The starting design is a 115-residue nanobody (VHH) directed at a HigA family addiction module antitoxin from Oceanibaculum nanhaiense.

Target sequence: MAAATATATRDAFAIVTPGDVLKEEFLAEYGLSQNALARAIGISPNRIAEIVNDRRRITADTALRLGLYFGNSPEFWLNLQSQYDLKLAQRALGEEEARRIKAHKAA

Starting design: QVQLQESGGGLVQPGGSLRLSCAASGSDISKMNQGWYRQPPGKQREWVATILRRGGTIYADSVKGRFAISRDNAKNTVYLQMNDLKPEDTAVYYCNAFKIGEPSWGQGTQVTVSS

A model of the two together, with the target as the first chain:
Amino acid sequence: MAAATATATRDAFAIVTPGDVLKEEFLAEYGLSQNALARAIGISPNRIAEIVNDRRRITADTALRLGLYFGNSPEFWLNLQSQYDLKLAQRALGEEEARRIKAHKAA
Amino acid sequence: QVQLQESGGGLVQPGGSLRLSCAASGSDISKMNQGWYRQPPGKQREWVATILRRGGTIYADSVKGRFAISRDNAKNTVYLQMNDLKPEDTAVYYCNAFKIGEPSWGQGTQVTVSS
Repeated sequence: MAAATATATRDAFAIVTPGDVLKEEFLAEYGLSQNALARAIGISPNRIAEIVNDRRRITADTALRLGLYFGNSPEFWLNLQSQYDLKLAQRALGEEEARRIKAHKAA
Repeated sequence: QVQLQESGGGLVQPGGSLRLSCAASGSDISKMNQGWYRQPPGKQREWVATILRRGGTIYADSVKGRFAISRDNAKNTVYLQMNDLKPEDTAVYYCNAFKIGEPSWGQGTQVTVSS
């Protein structure tokens, strides 16, 4: 099996990280610097920078602040993060180990 | 600046399907992000799904696997395909579009899921 087949299909839009979304779809589109966003939502510029560079997860506190500021709901930011986390975990788990784990079925 | 009009709502039985449409005019939605939100009776408006400018989609947990957001740039229209509908999905559904500045909202379309 060519790794390219499974990887390419699974990764079609998976390259877009939470940091990429914040940077490209929000900061760039609104003409906001990271420092301006940090001031607006009351968290440190370093914390914003780490999120943009995919070194820090979007937590519930950050999601609330972003959702209030951008008006797109905290749940958007939390689900953006959780979808990315799940894709990473699926890639790390691997197909063989995933097949070994069987769903519980009650009689 | 962008004007939005939702349609496609109605009364449906549990397990049924509906396809909502959000027709846009005044701006090219291919250059914007769009979302669907809903307001259940007596509750606050809640986020349902988003389609990003570059095509990525994100869903609320309550609708994952049942709803699908899509966009037809040629028709300047965003869709929400709703399958396996449940009474809890009863709400007024709104679309929005956003890029820079305040988001634009439609006036909403009623979806009622009742046996």

All structures and effects on binding are predictions from computer-generated interfaces, not measurements. Residues are numbered sequentially along each chain, not by an antibody scheme.

The nanobody sits on a largely helical surface, mostly through CDR2. Its Thr50, Leu52 and Ile58, with framework Trp47, gather around target Phe76. Leu52 also reaches target Val21, Ile58 meets target Asn79 and Leu80, and the backbone of binder Tyr59 hydrogen-bonds to Asn79. Binder Arg53 forms salt bridges with target Glu25 and Glu29. In CDR3, Phe98 rests on target Phe26, and Ile100 on target Glu29 and Tyr30.

## Step 1: position 100

Ile100→Gly leaves the design about as likely to bind, by the model, and is not kept. The CDR3 isoleucine lies against target Glu29 and Tyr30, whereas glycine only grazes Tyr30. Losing the whole side chain at no evident cost suggests that this packing contributes little.

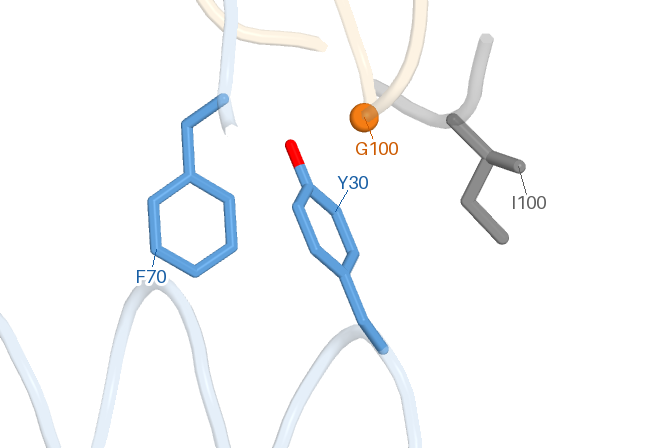
Ile100→Gly near target Tyr30 and Phe70, with the old binder laid onto the new pose, the old side chain in gray, the new residue in orange and target residues in blue. In every panel, a dashed line is a polar contact in that particular model; the text counts only contacts that most of the models share.

## Step 2: positions 33 and 56

Asn33→His + Gly56→His makes binding more likely in the model, and this becomes the best design so far. In CDR1, Asn33 hardly reaches target Glu25; His33 hydrogen-bonds to its backbone and lies against both Glu25 and Phe26. In CDR2, His56 meets target Val16, where glycine has no lasting contact. The pose shifts, bringing backbone hydrogen bonds from binder Arg54 to target Glu25 and from binder Lys99 to target Tyr30. Both rings plausibly fill space that smaller residues leave open, but this step cannot separate their effects.

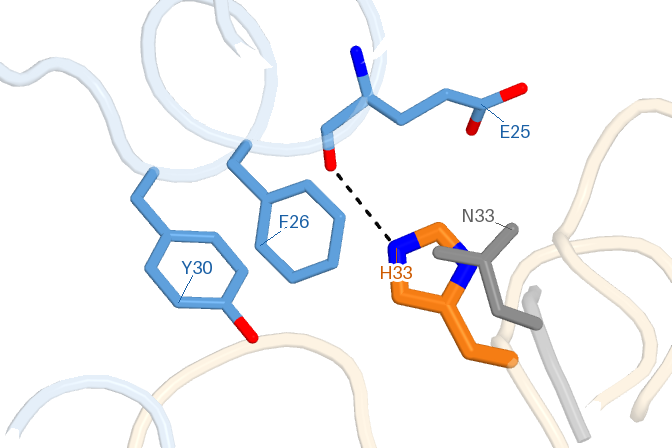
Asn33→His beside target Glu25, Phe26 and Tyr30.

## Step 3: positions 52 and 100

With Leu52→Pro + Ile100→Thr, predicted binding is far less likely, and the pair is dropped. Leu52 normally nestles among target Val21, Glu25, Phe26 and Phe76, and Ile100 touches target Tyr30. The variant cannot be placed reliably, so its contacts are unknown. Proline may remove hydrophobic packing and distort CDR2, although the threonine could also contribute.

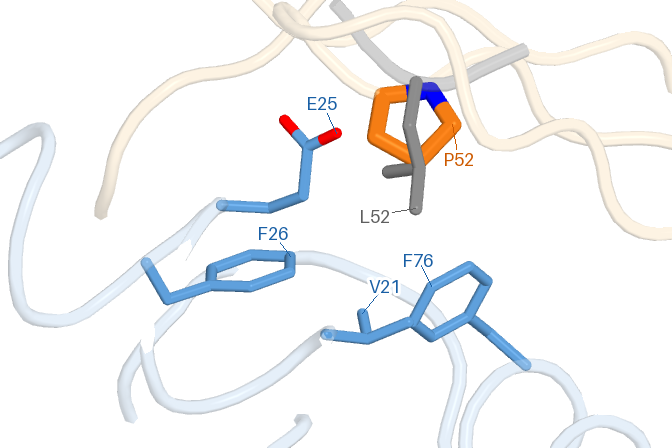
Leu52→Pro with target Val21, Glu25, Phe26 and Phe76.

## Step 4: positions 54 and 58

Arg54→Pro + Ile58→Tyr is less likely to bind, by the model, and is not adopted. Arg54 forms a salt bridge with target Glu24 and a backbone hydrogen bond to Glu25; proline, lacking both the charge and a backbone NH, rests on target Glu29 instead. Tyr58 retains target Phe76 but exchanges Asn79 and Leu80 for Val21 and a hydrogen bond to Glu25. The pose moves, and binder His56 leaves target Val16. The new contacts apparently fail to replace the old.

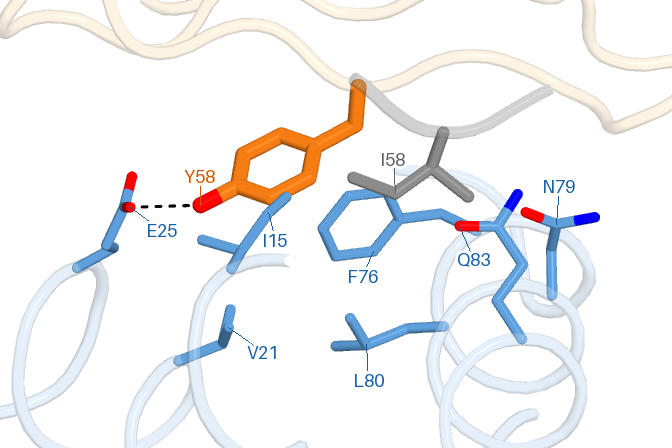
Ile58→Tyr among target residues including Val21, Glu25, Phe76, Asn79 and Leu80.

## Step 5: positions 50 and 54

Thr50→Tyr + Arg54→Phe sharply lowers the modelled likelihood of binding, so the step 2 design stands. No dependable pose emerges. Thr50 already touches target Phe76, and a much larger tyrosine may crowd it, while phenylalanine cannot replace the salt bridge from Arg54 to target Glu24. Either substitution, or both, could be responsible.

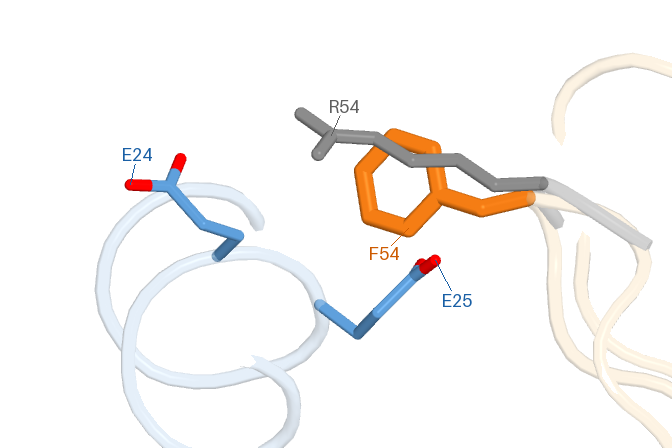
Arg54→Phe near target Glu24 and Glu25, with the variant laid onto the earlier design's pose.

## Step 6: positions 54 and 58

Arg54→Ser + Ile58→Leu gives a design that the model finds less likely to bind, and it is set aside. Ser54 hydrogen-bonds to target Glu25 but offers no charge to Glu24. Leu58 holds target Phe76 and Leu80 while losing Asn79. In the shifted pose, the binder gains contacts with target Tyr30 and Gly71, but its Leu52 leaves target Val21 and its His56 leaves target Val16. The lost charge pairing and hydrophobic contact may outweigh those gains.

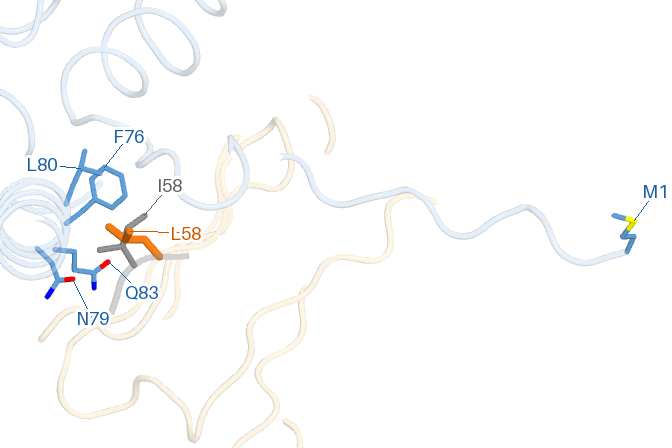
Ile58→Leu with nearby target residues including Phe76, Asn79, Leu80 and Gln83.

## Step 7: positions 31 and 57

After Lys31→Asn + Thr57→Ser, the predicted chance of binding is essentially unchanged, and neither is carried forward. Lys31 only brushes target Glu29, as Thr57 does target Gln83, and neither replacement makes a persistent contact. Both positions appear peripheral, and added packing between binder Arg54 and target Glu24 brings no net benefit.

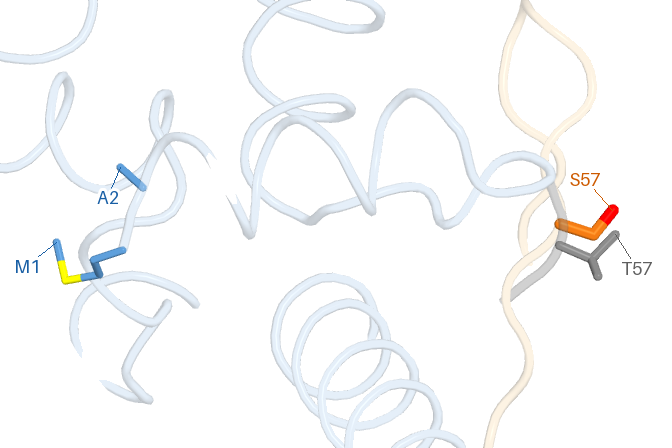
Thr57→Ser with target Met1 and Ala2.

## Step 8: positions 98 and 100

Phe98→Asn + Ile100→Pro is more likely to bind, by the model, and both substitutions join the two histidines. Beforehand, Phe98 lies against target Asn72 and Ile100 against target Tyr30. Their replacements only skim Tyr30, with Asn98 also close to target Glu29.

Elsewhere, the backbones of binder Arg53 and Tyr59 gain hydrogen bonds to target Glu25 and Asn79, respectively. Binder Arg54 moves its salt bridge from target Glu24 to Asp20, and binder Lys99 loses its bond to Tyr30. The local contacts do not explain the gain; a less bulky, stiffer CDR3 may let CDR2 settle better.

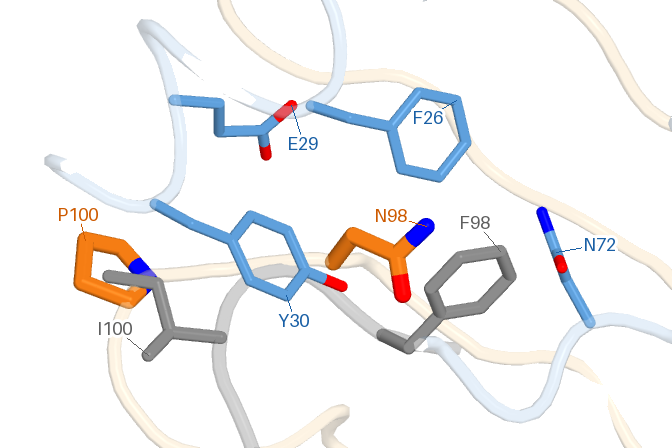
Phe98→Asn + Ile100→Pro near target Phe26, Glu29, Tyr30 and Asn72.

## Step 9: position 58

Ile58→Pro reduces the computed likelihood of binding and is discarded. Isoleucine spans target Phe76, Asn79 and Leu80, but proline reaches only Phe76. Although binder Lys64 picks up target Gln83, the binder loses its Trp47 contact with target Ser73, its Arg54 salt bridge to Asp20 and its Tyr59 backbone bond to Asn79. Proline probably covers too little of this patch and may disturb the neighbouring backbone.

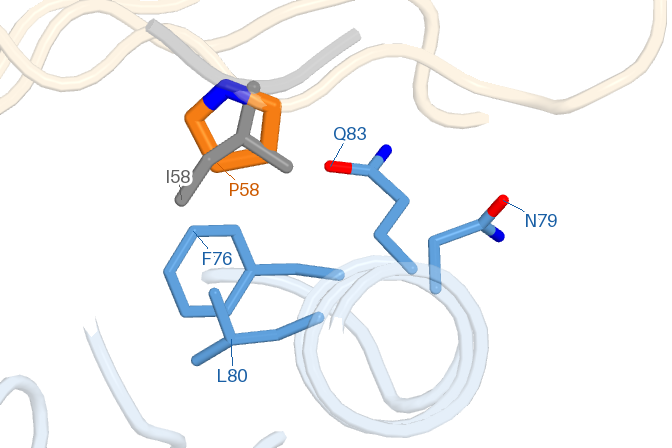
Ile58→Pro beside target Phe76, Asn79, Leu80 and Gln83.

## Step 10: position 52

Leu52→Ser makes the design far less likely to bind in the model and is rejected. Here leucine presses against target Val21 and Glu25, while the serine variant has no trustworthy pose. This single substitution points to Leu52 as an anchor, presumably supplying nonpolar surface that a short, polar side chain cannot.

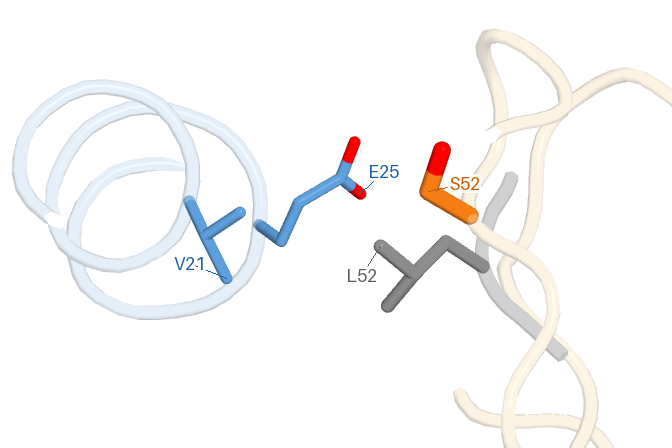
Leu52→Ser with target Val21 and Glu25.

## Step 11: position 59

Tyr59→Leu is about as likely to bind as the best design so far, by the model, so tyrosine stays. Both residues hydrogen-bond to target Asn79 through their backbone, which probably explains why exchanging these side chains matters little.

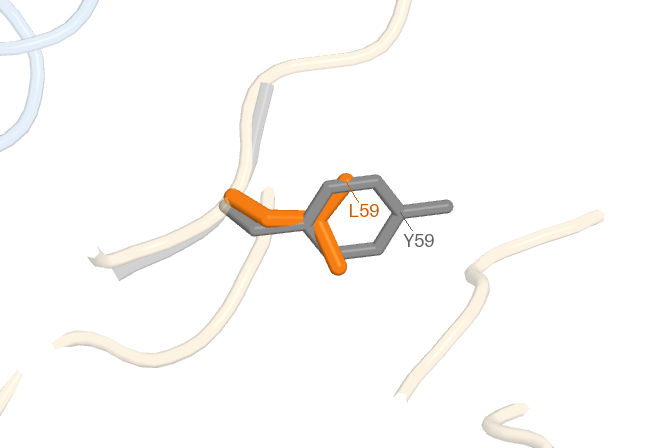
Tyr59→Leu, with no target residue close enough to be drawn.

## Step 12: position 53

Arg53→Ile raises the predicted likelihood of binding and is carried forward. Arginine forms a salt bridge with target Glu25 and a hydrogen bond to the backbone of Glu24. Isoleucine gives up both, keeps its own backbone bond to Glu25 and leans on target Glu29. The binder also loses the Arg54 salt bridge to target Asp20 and the bonds from its Tyr59 and Asp61 to target Asn79.

These contacts do not readily account for the improvement. One possibility is that an exposed salt bridge earns little in water, while a compact side chain fits well against the nonpolar stem of Glu29.

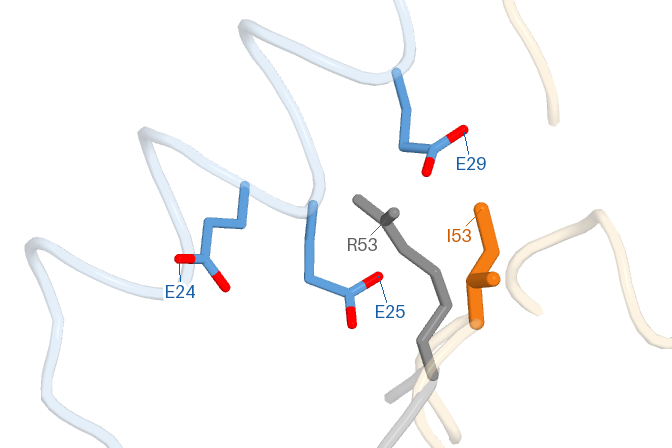
Arg53→Ile beside target Glu24, Glu25 and Glu29.

## Step 13: position 32

Met32→His has no appreciable effect on how likely the model finds binding, and it is not retained. Neither residue at this CDR1 position stays in contact with the target, consistent with the neutral result.

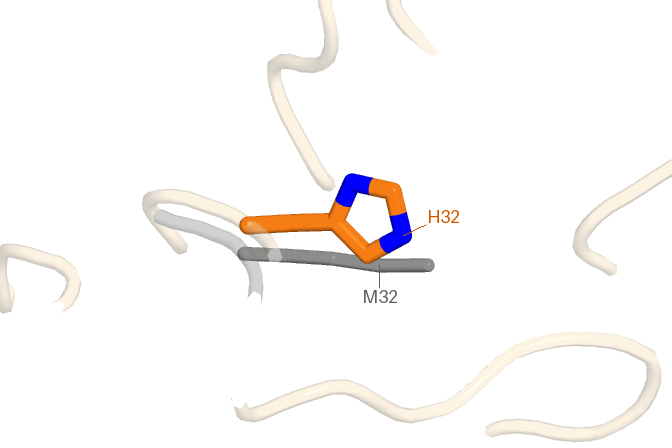
Met32→His, with no target residue near enough to show.

## Step 14: position 33

His33→Asn, which restores the starting residue, makes binding less likely by the model, so histidine remains. His33 hydrogen-bonds to both the backbone and side chain of target Glu25 and fits against Glu25, Phe26 and Tyr30. Asparagine makes only glancing contact with Glu25 and Phe26, and a recovered bond from binder Tyr59 to target Asn79 does not compensate. This isolates a benefit of His33 in the current design, probably because its ring combines hydrogen bonding with aromatic packing.

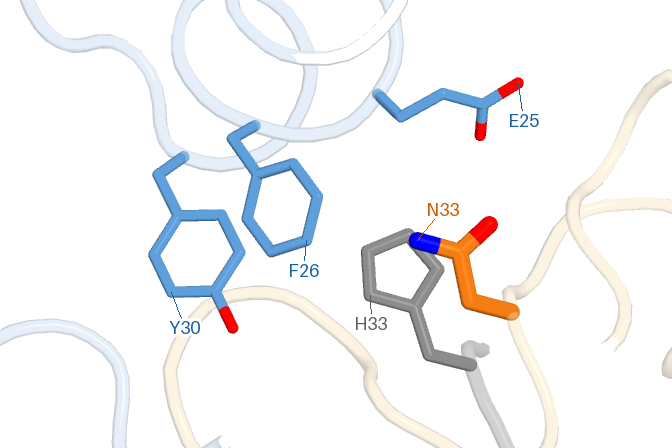
His33→Asn near target Glu25, Phe26 and Tyr30.

## Step 15: position 59

With Tyr59→Val, the design is more likely to bind, by the model, and becomes the best design so far. The backbone at position 59 now bonds to target Gln83 with either side chain. The difference appears at binder Asp61, which gains a backbone hydrogen bond to target Asn79 and a side-chain bond to Gln83. The effect thus seems indirect: small, β-branched valine may help this stretch sit closer. Leucine shows no such benefit in step 11, though in a different background.

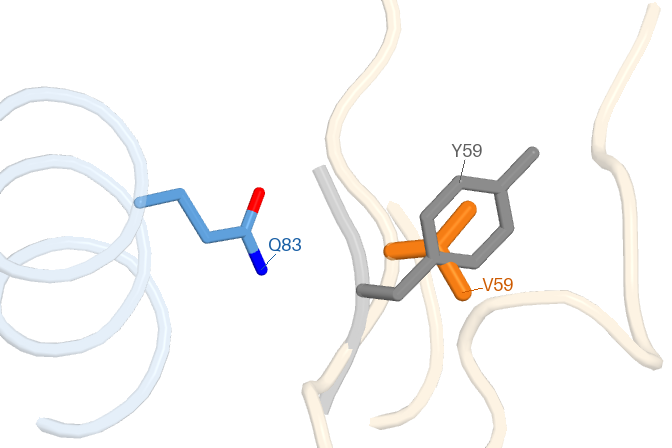
Tyr59→Val beside target Gln83.

## Step 16: position 52

Leu52→Phe leaves the nanobody far less likely to bind in the model and is not kept. Phenylalanine touches the same target residues as leucine: Val21, Glu25, Phe26 and Phe76. However, binder His33 loses a hydrogen bond to target Tyr30, and binder Arg54 loses its packing on target Glu24 and its bond to that residue's backbone. The larger, rigid ring may fit poorly and displace its neighbours.

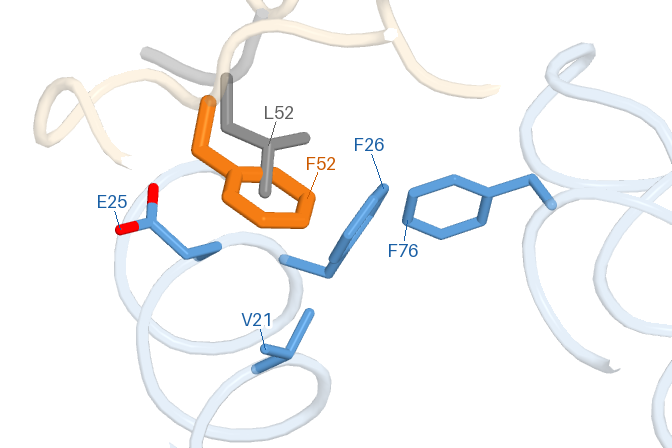
Leu52→Phe among target Val21, Glu25, Phe26 and Phe76.

## Step 17: positions 52 and 101

For Leu52→Phe + Gly101→Arg, predicted binding is much less likely than for the best design so far, and both are dropped. Gly101 scarcely meets target Tyr69, whereas Arg101 lies against it and forms a hydrogen bond between the two backbones. Phe52 keeps leucine's partners, but binder Arg54 again loses its bond to the backbone of target Glu24. The added CDR3 contact does not rescue the phenylalanine variant, and the effect of Arg101 alone is unknown.

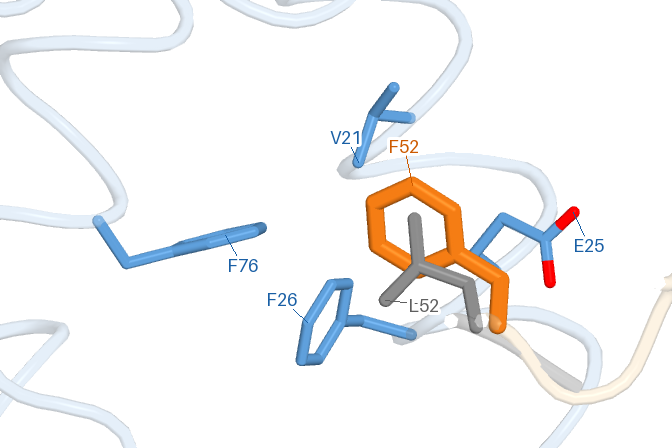
The Leu52→Phe substitution of this pair, with target Val21, Glu25, Phe26 and Phe76.

## Step 18: position 52

Leu52→Arg is far less likely to bind, by the model, and leucine is retained. The variant yields no reliable pose. Although target Glu25 offers a possible charge partner, leucine's other target neighbours are the hydrophobic Val21, Phe26 and Phe76, which probably cannot accommodate a long, charged side chain. With the proline, serine and phenylalanine variants, this suggests a site selective for both shape and nonpolar character.

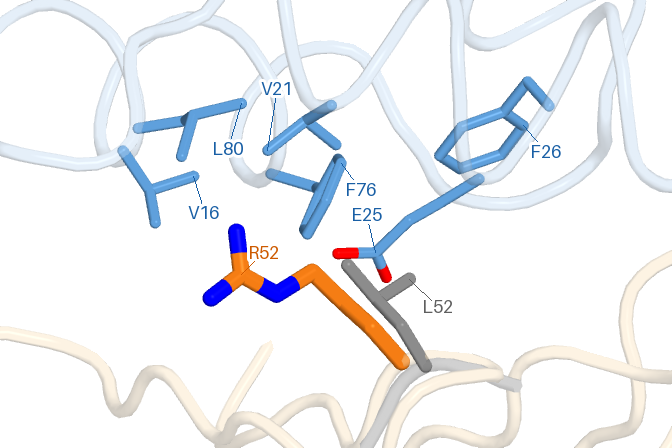
Leu52→Arg amid target Val16, Val21, Glu25, Phe26, Phe76 and Leu80.

## The resulting design

The best design overall is that of step 15, which the model finds far more likely to bind than the start, with a confidently predicted interface. It carries Asn33→His + Arg53→Ile + Gly56→His + Tyr59→Val + Phe98→Asn + Ile100→Pro.

Final design: QVQLQESGGGLVQPGGSLRLSCAASGSDISKMHQGWYRQPPGKQREWVATILIRGHTIVADSVKGRFAISRDNAKNTVYLQMNDLKPEDTAVYYCNANKPGEPSWGQGTQVTVSS

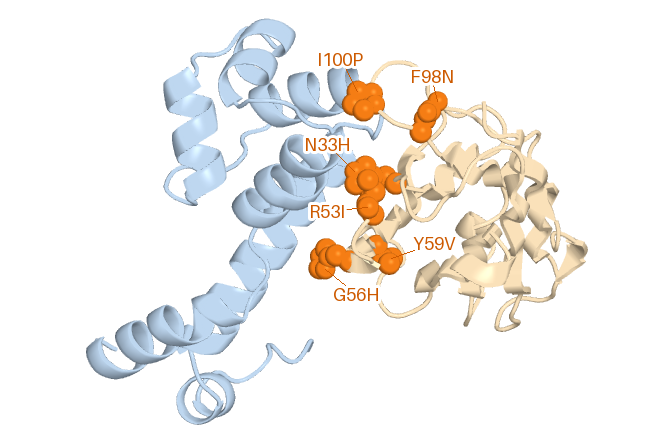
The whole final complex, with the target in pale blue, the binder in pale orange and side chains that differ from the start as orange spheres.

## What this target wants from a binder

The predictions favor a closely fitted hydrophobic centre over target Val21, Phe26, Phe76 and Leu80. Binder Leu52 is the clearest requirement, supported by Ile58, Thr50 and Trp47 around Phe76. Beside this centre, they favor histidine at binder position 33, able to hydrogen-bond to target Glu25 while packing against Phe26 and Tyr30.

Along the target's acidic Glu24, Glu25 and Glu29, the favored binder pairs nonpolar Ile53 with positively charged Arg54. Every variant lacking Arg54 fares worse, although each carries a second substitution. At the edges, the predictions favor valine at binder position 59 and the Asn98 and Pro100 pair near target Tyr30. Binder His56 covers target Val16, but its separate contribution is untested.

The predictions argue against making binder position 52 small and polar, aromatic or charged, placing proline at 58, or returning 33 to asparagine. Proline at 52 or 54 and tyrosine at 50 are also suspect, on the evidence of paired substitutions only. Overall, they favor preserving the fit around Leu52 over adding peripheral contacts or a salt bridge at every opportunity.